# Designing a nanobody against a Mangrovibacterium cyclase

The target, a cyclase from Mangrovibacterium or possibly one domain of it: MITTFIKHSVKDFASWKAVYDDFTPVAKGKGVVEEHVFRDPGSPDQVIVTHAFNTMKDATDFFNSGELKEAMENAGVSSAPEIWFGEELKPTGY

The starting binder, a 113-residue nanobody: QVQLVESGGGLVQPGRSLRLSCAASGYTLINNLIAWYRQAPGKQRELVASILSGSNTDYADSVKGRFTISRDNGKNTVYLQMNSLKPEDTAVYYCNVPALGYWGQGTQVTVSS

A model of the two together, with the target as the first chain:
Amino acid sequence: MITTFIKHSVKDFASWKAVYDDFTPVAKGKGVVEEHVFRDPGSPDQVIVTHAFNTMKDATDFFNSGELKEAMENAGVSSAPEIWFGEELKPTGY
Amino acid sequence: QVQLVESGGGLVQPGRSLRLSCAASGYTLINNLIAWYRQAPGKQRELVASILSGSNTDYADSVKGRFTISRDNGKNTVYLQMNSLKPEDTAVYYCNVPALGYWGQGTQVTVSS
Repeated sequence: MITTFIKHSVKDFASWKAVYDDFTPVAKGKGVVEEHVFRDPGSPDQVIVTHAFNTMKDATDFFNSGELKEAMENAGVSSAPEIWFGEELKPTGY
Repeated sequence: QVQLVESGGGLVQPGRSLRLSCAASGYTLINNLIAWYRQAPGKQRELVASILSGSNTDYADSVKGRFTISRDNGKNTVYLQMNSLKPEDTAVYYCNVPALGYWGQGTQVTVSS
């Protein structure tokens, strides 16, 4: 399973979160199987979002989709995102 | 400013090989999701191959076993080795960083007898 980690700023968290939540059904349809939203407690306009995918093709198609681009523009993303990718390797015993 | 520059395209006969390169400036490609797409005349752009790490690669069914995506950490460059080329592989090939929406200008590959 491939997980993406995206960090960026937002103009207004509540407005951003509303658009993000409205996008969840579209994200599921594009192969997102798990997602998490984090906010920096010391900088409430900084968010980290995770998306999990079963395949690299699904991740590639999601991040190149026009629907995602429109959603990010509408949500008020206010900085270039920082992005990391990882394969999840769960420890034994959790 | 991020720039992606593809090279290595050309006119070749069926059954021959080409190696495409995607060199980046202003962005480090290592440990990022990098993709090759192609677009034939009158068709939609299609995903050909993607790489996340040395062992995390994916291929379209139409190229599996013939094409290999790889990268050179020291040169900040991603490659597409295209073997056993067919006329159906004729297209403009584009390098892409999906998460950031970066695209190169493309390099033409023409496979014709």

The site combined a helical surface, from target M56 to N64, with strand residues I2, I83 and F85. Binder L33 and L52 rested on M56 and F85, Y37 and N96 hydrogen-bonded to N64, and CDR3 residues P98, A99 and L100 spanned target F63 and I83. All structures and binding outcomes here were computed, and none was measured.

Numbering is sequential along each chain, not by an antibody scheme. Edits always refer to the binder, and each round was compared with the parent sequence, the best design up to that point.

Round 1. A35G+L52S+A99L touched all three CDRs. A35 had grazed target T60, L52 had lain against I2, M56 and F85, and A99 against F63 and I83. Predicted affinity fell, and the model could not place the binder reliably. Serine may have left a hydrophobic patch uncovered, or leucine may have crowded position 99.

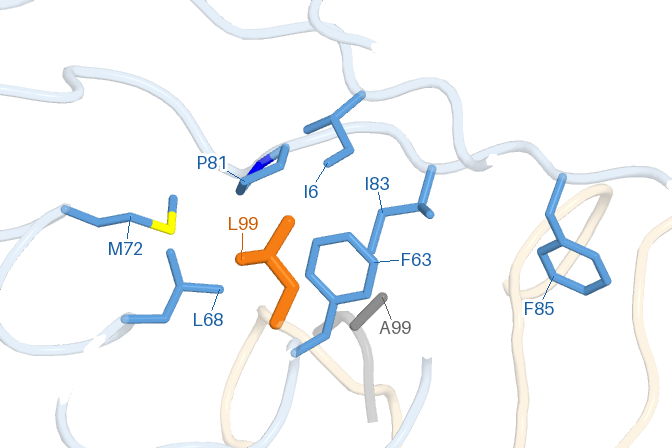
A99L near target F63, I83 and F85, with the old side chain gray, the new one orange and target residues blue. Each close-up shows one of several predicted models, with close polar atoms joined by dashes; a bond that most other predictions lack is treated as absent in the text.

Round 2. In L33H+S50F+N96Q, L33 had covered target M56, A59, T60 and F85, S50 had brushed M56 and T60, and N96 had hydrogen-bonded to N64. The variant underperformed badly in silico, with no dependable binding mode. Two new rings beside the same helix may have been too bulky.

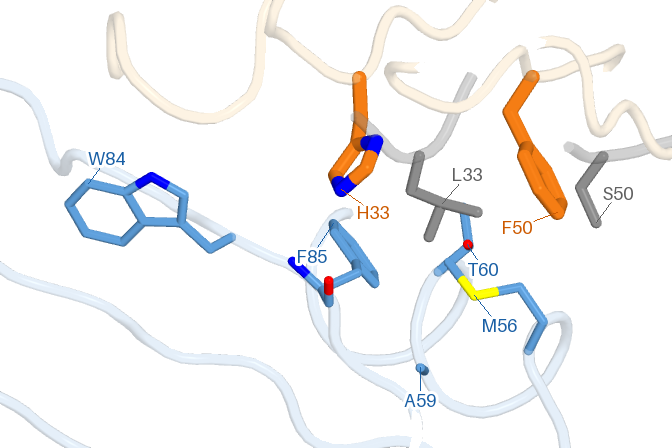
L33H and S50F beside target M56, A59, T60 and F85.

Round 3. N32S+L33T+T57I replaced the same leucine and two residues in marginal contact, N32 with target I83 and T57 with M56. Predicted affinity fell sharply, and the binder's placement became uncertain. Threonine, smaller and more polar than leucine, probably covered M56 and F85 poorly.

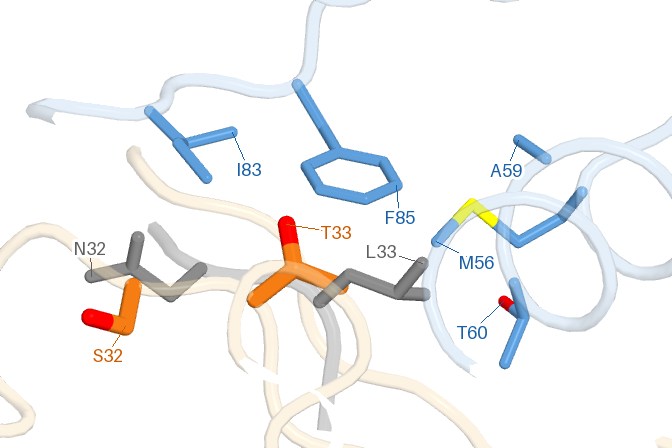
L33T and N32S with target M56, T60, I83 and F85.

Round 4. L52F+N96D altered the leucine over target I2, M56 and F85 and the asparagine bonded to N64. The pair was predicted to be deleterious and gave no trustworthy complex. Aspartate cannot donate a side-chain hydrogen bond and is costly to bury, which may have mattered.

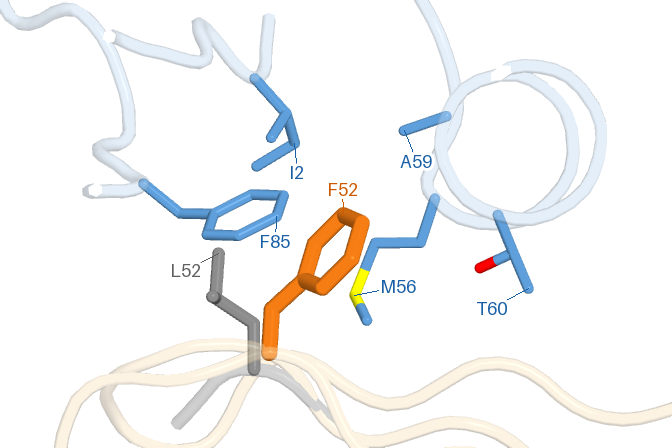
L52F overlaid on the parent complex near target I2, M56 and F85.

Round 5. S50W+A99G+L100I changed a light contact with target M56 and T60, the alanine against F63 and I83, and the leucine against I83. It underperformed in silico without settling into a clear position. Tryptophan may not have fitted, and glycine may have loosened CDR3. The starting design remained the parent sequence.

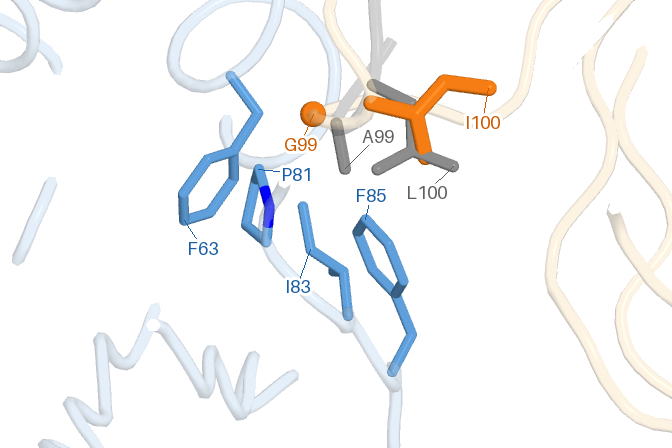
A99G and L100I near target F63, P81, I83 and F85.

Round 6. N32Q+L33I edited CDR1, where N32 had only skimmed target I83 and L33 had covered M56, A59, T60 and F85. Predicted affinity rose, and this became the parent sequence. Q32 hydrogen-bonded to the I83 backbone, while I33 kept M56 and F85. Binder N31 gained a backbone-to-backbone bond with F85, and CDR2 reached G86 and E87, although A99 lost F63 and L100 lost I83. Together the edits seemed to seat CDR1 along the target strand.

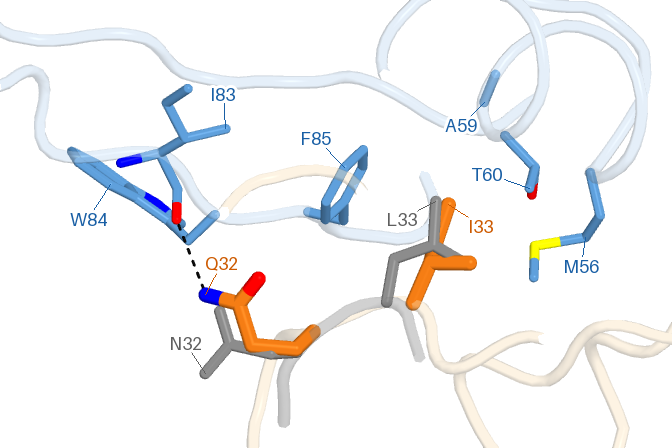
L33I and N32Q beside target M56, I83, W84 and F85.

Round 7. N31R+I33F replaced the residue backbone-bonded to target F85 and the isoleucine on M56 and F85. The combination was predicted to be deleterious. F33 added A59 and T60, but R31 made no lasting contact, L52 lost M56 and G86, and N56 lost E87. Wider coverage of the helix apparently did not repay a weaker hold on the strand.

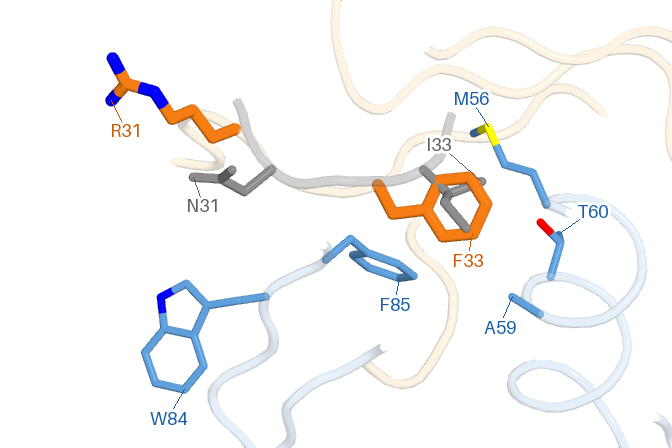
I33F and N31R with target M56, T60, W84 and F85.

Round 8. For N31G+D58H+G101R, N31 had held the F85 backbone, D58 had touched target M56 and K57 and bonded to the K57 backbone, and G101 had lacked a steady partner. The variant outperformed the parent sequence in silico and replaced it. G31 kept the backbone bond, while H58 stayed against M56 and K57 without one. R101 hydrogen-bonded to the backbones of F63, N64 and S65 and lay along N64 and K69, and S50 gained a bond to T60. Arginine suits the exposed carbonyls at a helix end, making it a plausible contributor, though it was not tested alone.

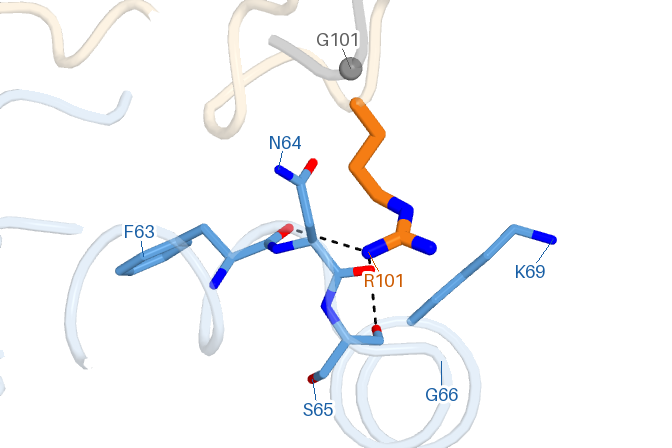
G101R near target F63, N64, S65 and K69.

Round 9. L52F+N56L changed CDR2, where both old residues had touched target I2 and M56, and L52 also F85 and G86. Predicted affinity fell. F52 kept the same partners and L56 added E87, but P98 lost F63 and N64, and R101 lost its S65 bond. Extra bulk in CDR2 may have tilted CDR3 away.

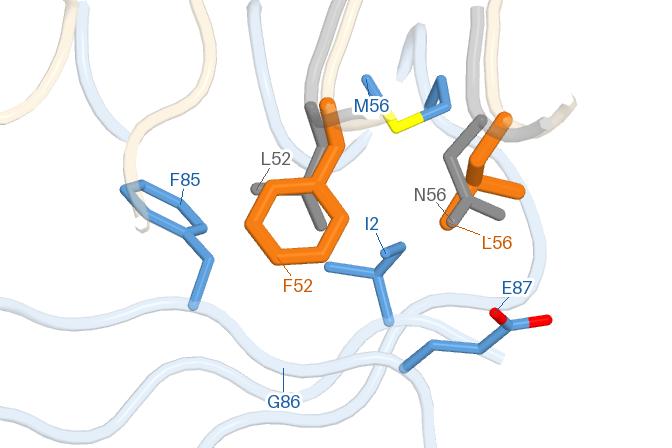
L52F and N56L against target I2, M56, F85 and E87.

Round 10. H58D+R101W exchanged the histidine on target M56 and K57 and the arginine bonded to F63, N64 and S65. The pair underperformed in silico. D58 regained the K57 backbone bond, while W101 touched K69 and M72 but bonded only to F63. Tryptophan's single donor was probably a poor substitute for arginine's several.

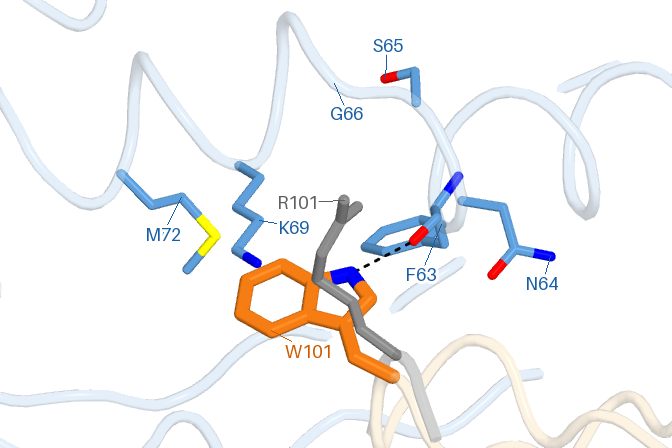
R101W with target F63, N64, S65, K69 and M72.

Round 11. G31Y+L100Y replaced the glycine backbone-bonded to target F85 and a leucine that by then had no steady contact. The edits were predicted to be beneficial and were carried forward. Y31 kept the backbone bond and leaned on W84. Y100 rested on I83 and hydrogen-bonded to its backbone, and A99 gained F85, although I33 lost T60. Both tyrosines likely helped cover the strand, in shares that could not be separated.

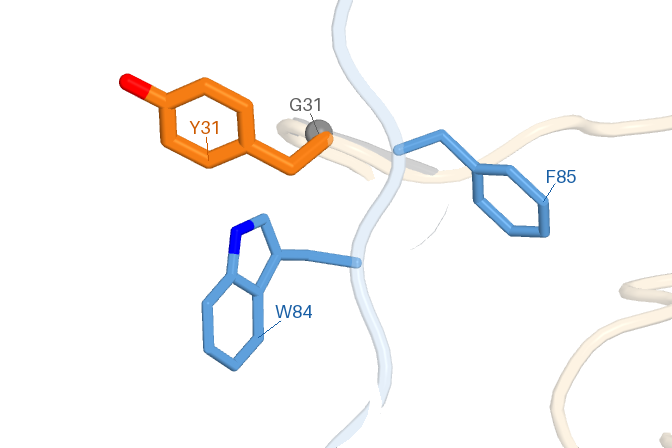
G31Y beside target W84 and F85.

Round 12. In Q32Y+I51L+L52A, Q32 had bonded to the target I83 backbone, I51 had grazed M56, and L52 had covered I2, M56, F85 and G86. Predicted affinity dropped steeply, and the binder adopted a different orientation. Y32 lay against F63, M72, P81 and I83, A52 moved to I83 and F85, and L51 had no steady partner. Removing both a hydrogen bond and a hydrophobic anchor probably undid the earlier fit.

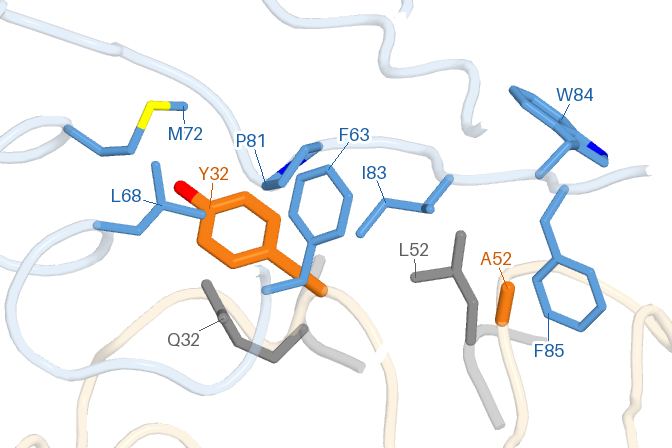
L52A and Q32Y, with the two binders overlaid, near target F63, M72, I83 and F85.

Round 13. L52N+S53L+H58F changed that same leucine, a serine just reaching target E87, and the histidine on M56 and K57. The set was predicted to be strongly deleterious. F58 kept its partners and L53 found none, while N52 retained only M56. A polar amide likely made a poor cover for I2 and F85.

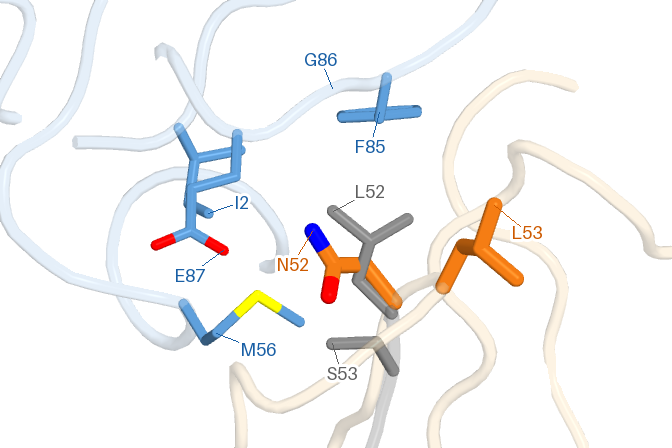
L52N and S53L near target I2, M56, F85 and E87.

Round 14. I33L+H58D+Y100E replaced residues that had touched target M56, A59 and F85 (I33), M56 and K57 (H58), and I83 (Y100). The variant underperformed by a wide margin in silico, and its docking was unreliable. Glutamate could neither cover I83 like a ring nor donate a hydrogen bond, one possible cause.

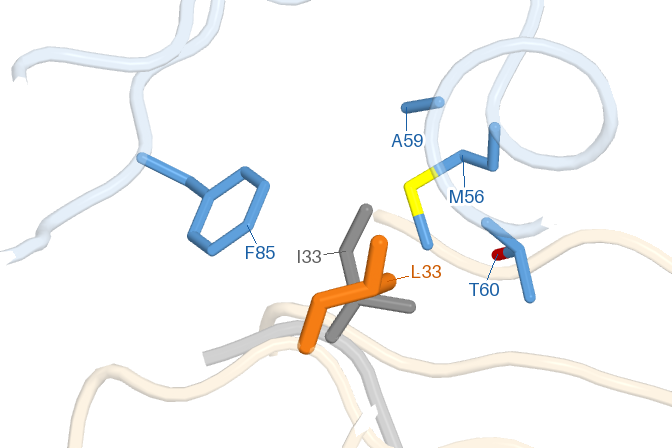
I33L beside target M56, A59, T60 and F85.

Round 15. Y31G+I33L restored two earlier residues, where Y31 had engaged target W84 and the F85 backbone, and I33 had touched M56, A59 and F85. Predicted affinity fell greatly. L33 added T60, but G31 scarcely reached F85, L52 lost G86, and P98 lost F63. Glycine had held the backbone bond alongside I33 in round 8, suggesting that isoleucine helped position the loop.

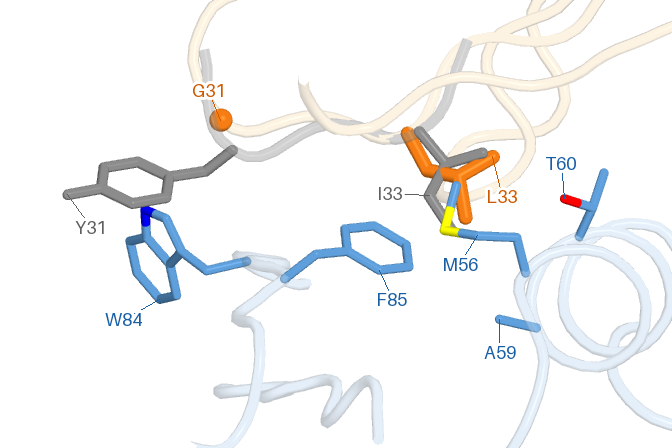
I33L and Y31G with target M56, T60, W84 and F85.

Round 16. S50D+R101K altered the serine bonded to target T60 and the arginine bonded to F63, N64 and S65. The pair was predicted to be highly deleterious, and no convincing complex emerged. Aspartate may have buried a charge, while lysine kept arginine's charge without its broad, flat array of donors.

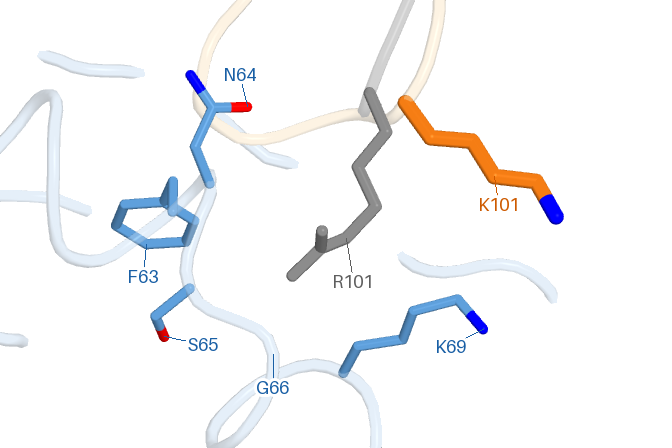
R101K overlaid on the parent complex near target F63, N64, S65 and K69.

Round 17. T57I+H58D+R101W changed a faint contact with target M56, the histidine on M56 and K57, and the arginine at the helix end. It underperformed in silico. I57 remained peripheral and D58 kept both neighbors. W101 touched K69 but again bonded only to F63, supporting the reading of round 10.

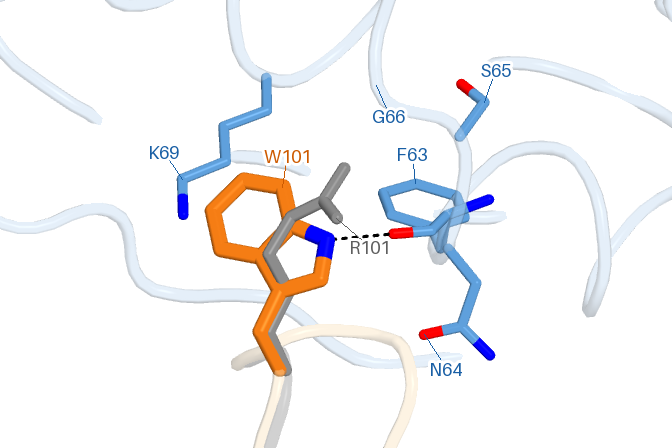
R101W beside target F63, N64, S65 and K69.

Round 18. I33N+S55G replaced the isoleucine on target M56, A59 and F85 and a serine at the fringe of E87. Predicted affinity fell steeply, leaving the binding mode unresolved. As with threonine in round 3, a polar side chain probably did not suit this hydrophobic spot.

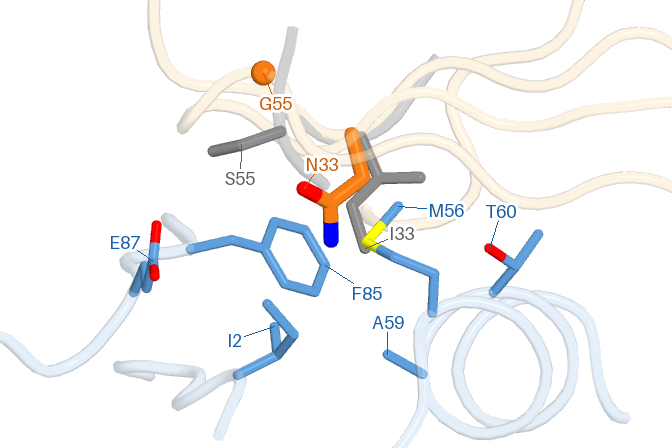
I33N and S55G overlaid on the parent complex near target M56, A59, F85 and E87.

Round 19. In I33F+H58Y+R101L, I33 had covered target M56, A59 and F85, H58 had touched M56 and K57, and R101 had bonded to the helix end. The variant heavily underperformed in silico and could not be positioned with confidence. Leucine offered no side-chain donors, and the larger rings may have added crowding.

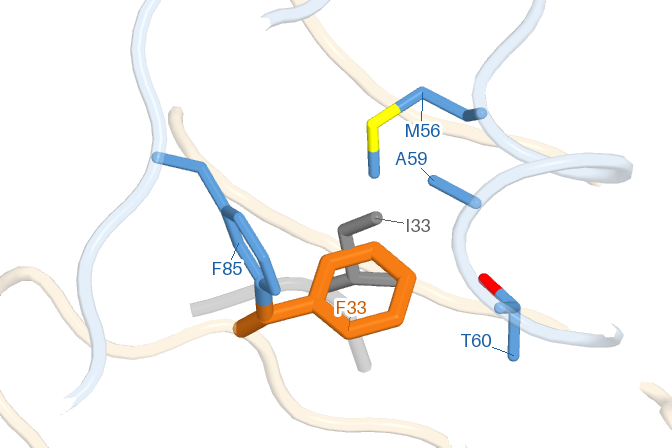
I33F near target M56, A59, T60 and F85.

The best design overall came from round 11 and carried N31Y+N32Q+L33I+D58H+L100Y+G101R relative to the start. Its predicted affinity was far higher than the starting binder's, and its interface was modelled with confidence.

Final sequence: QVQLVESGGGLVQPGRSLRLSCAASGYTLIYQIIAWYRQAPGKQRELVASILSGSNTHYADSVKGRFTISRDNGKNTVYLQMNSLKPEDTAVYYCNVPAYRYWGQGTQVTVSS

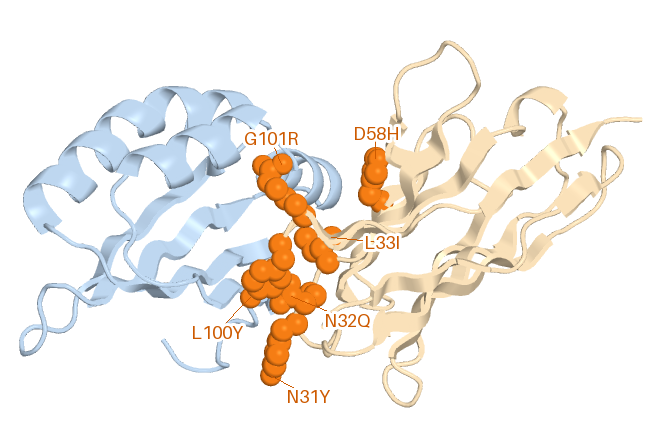
The final complex, with the target pale blue, the binder pale orange and side chains that differ from the start as orange spheres.

Because edits always came in groups, the preferences at single positions remained inferences. The predictions favored medium-sized aliphatic side chains over target M56 and F85, supplied by binder I33 and L52. Along the target strand, they favored a backbone bond from binder position 31 to F85, an aromatic ring there against W84, and Q32 and Y100 bonding to the I83 backbone. Along the helix, they favored a small S50 at target T60, H58 against M56 and K57, polar Y37 and N96 at N64, and R101 donating hydrogen bonds to the F63 to S65 backbone.

The predictions disfavored variants with polar or aromatic residues at binder positions 33 and 52, bulk or charge at 50, or a replacement for R101. Extra contacts in one place did not raise predicted affinity when they came with a looser hold on the strand or the helix end.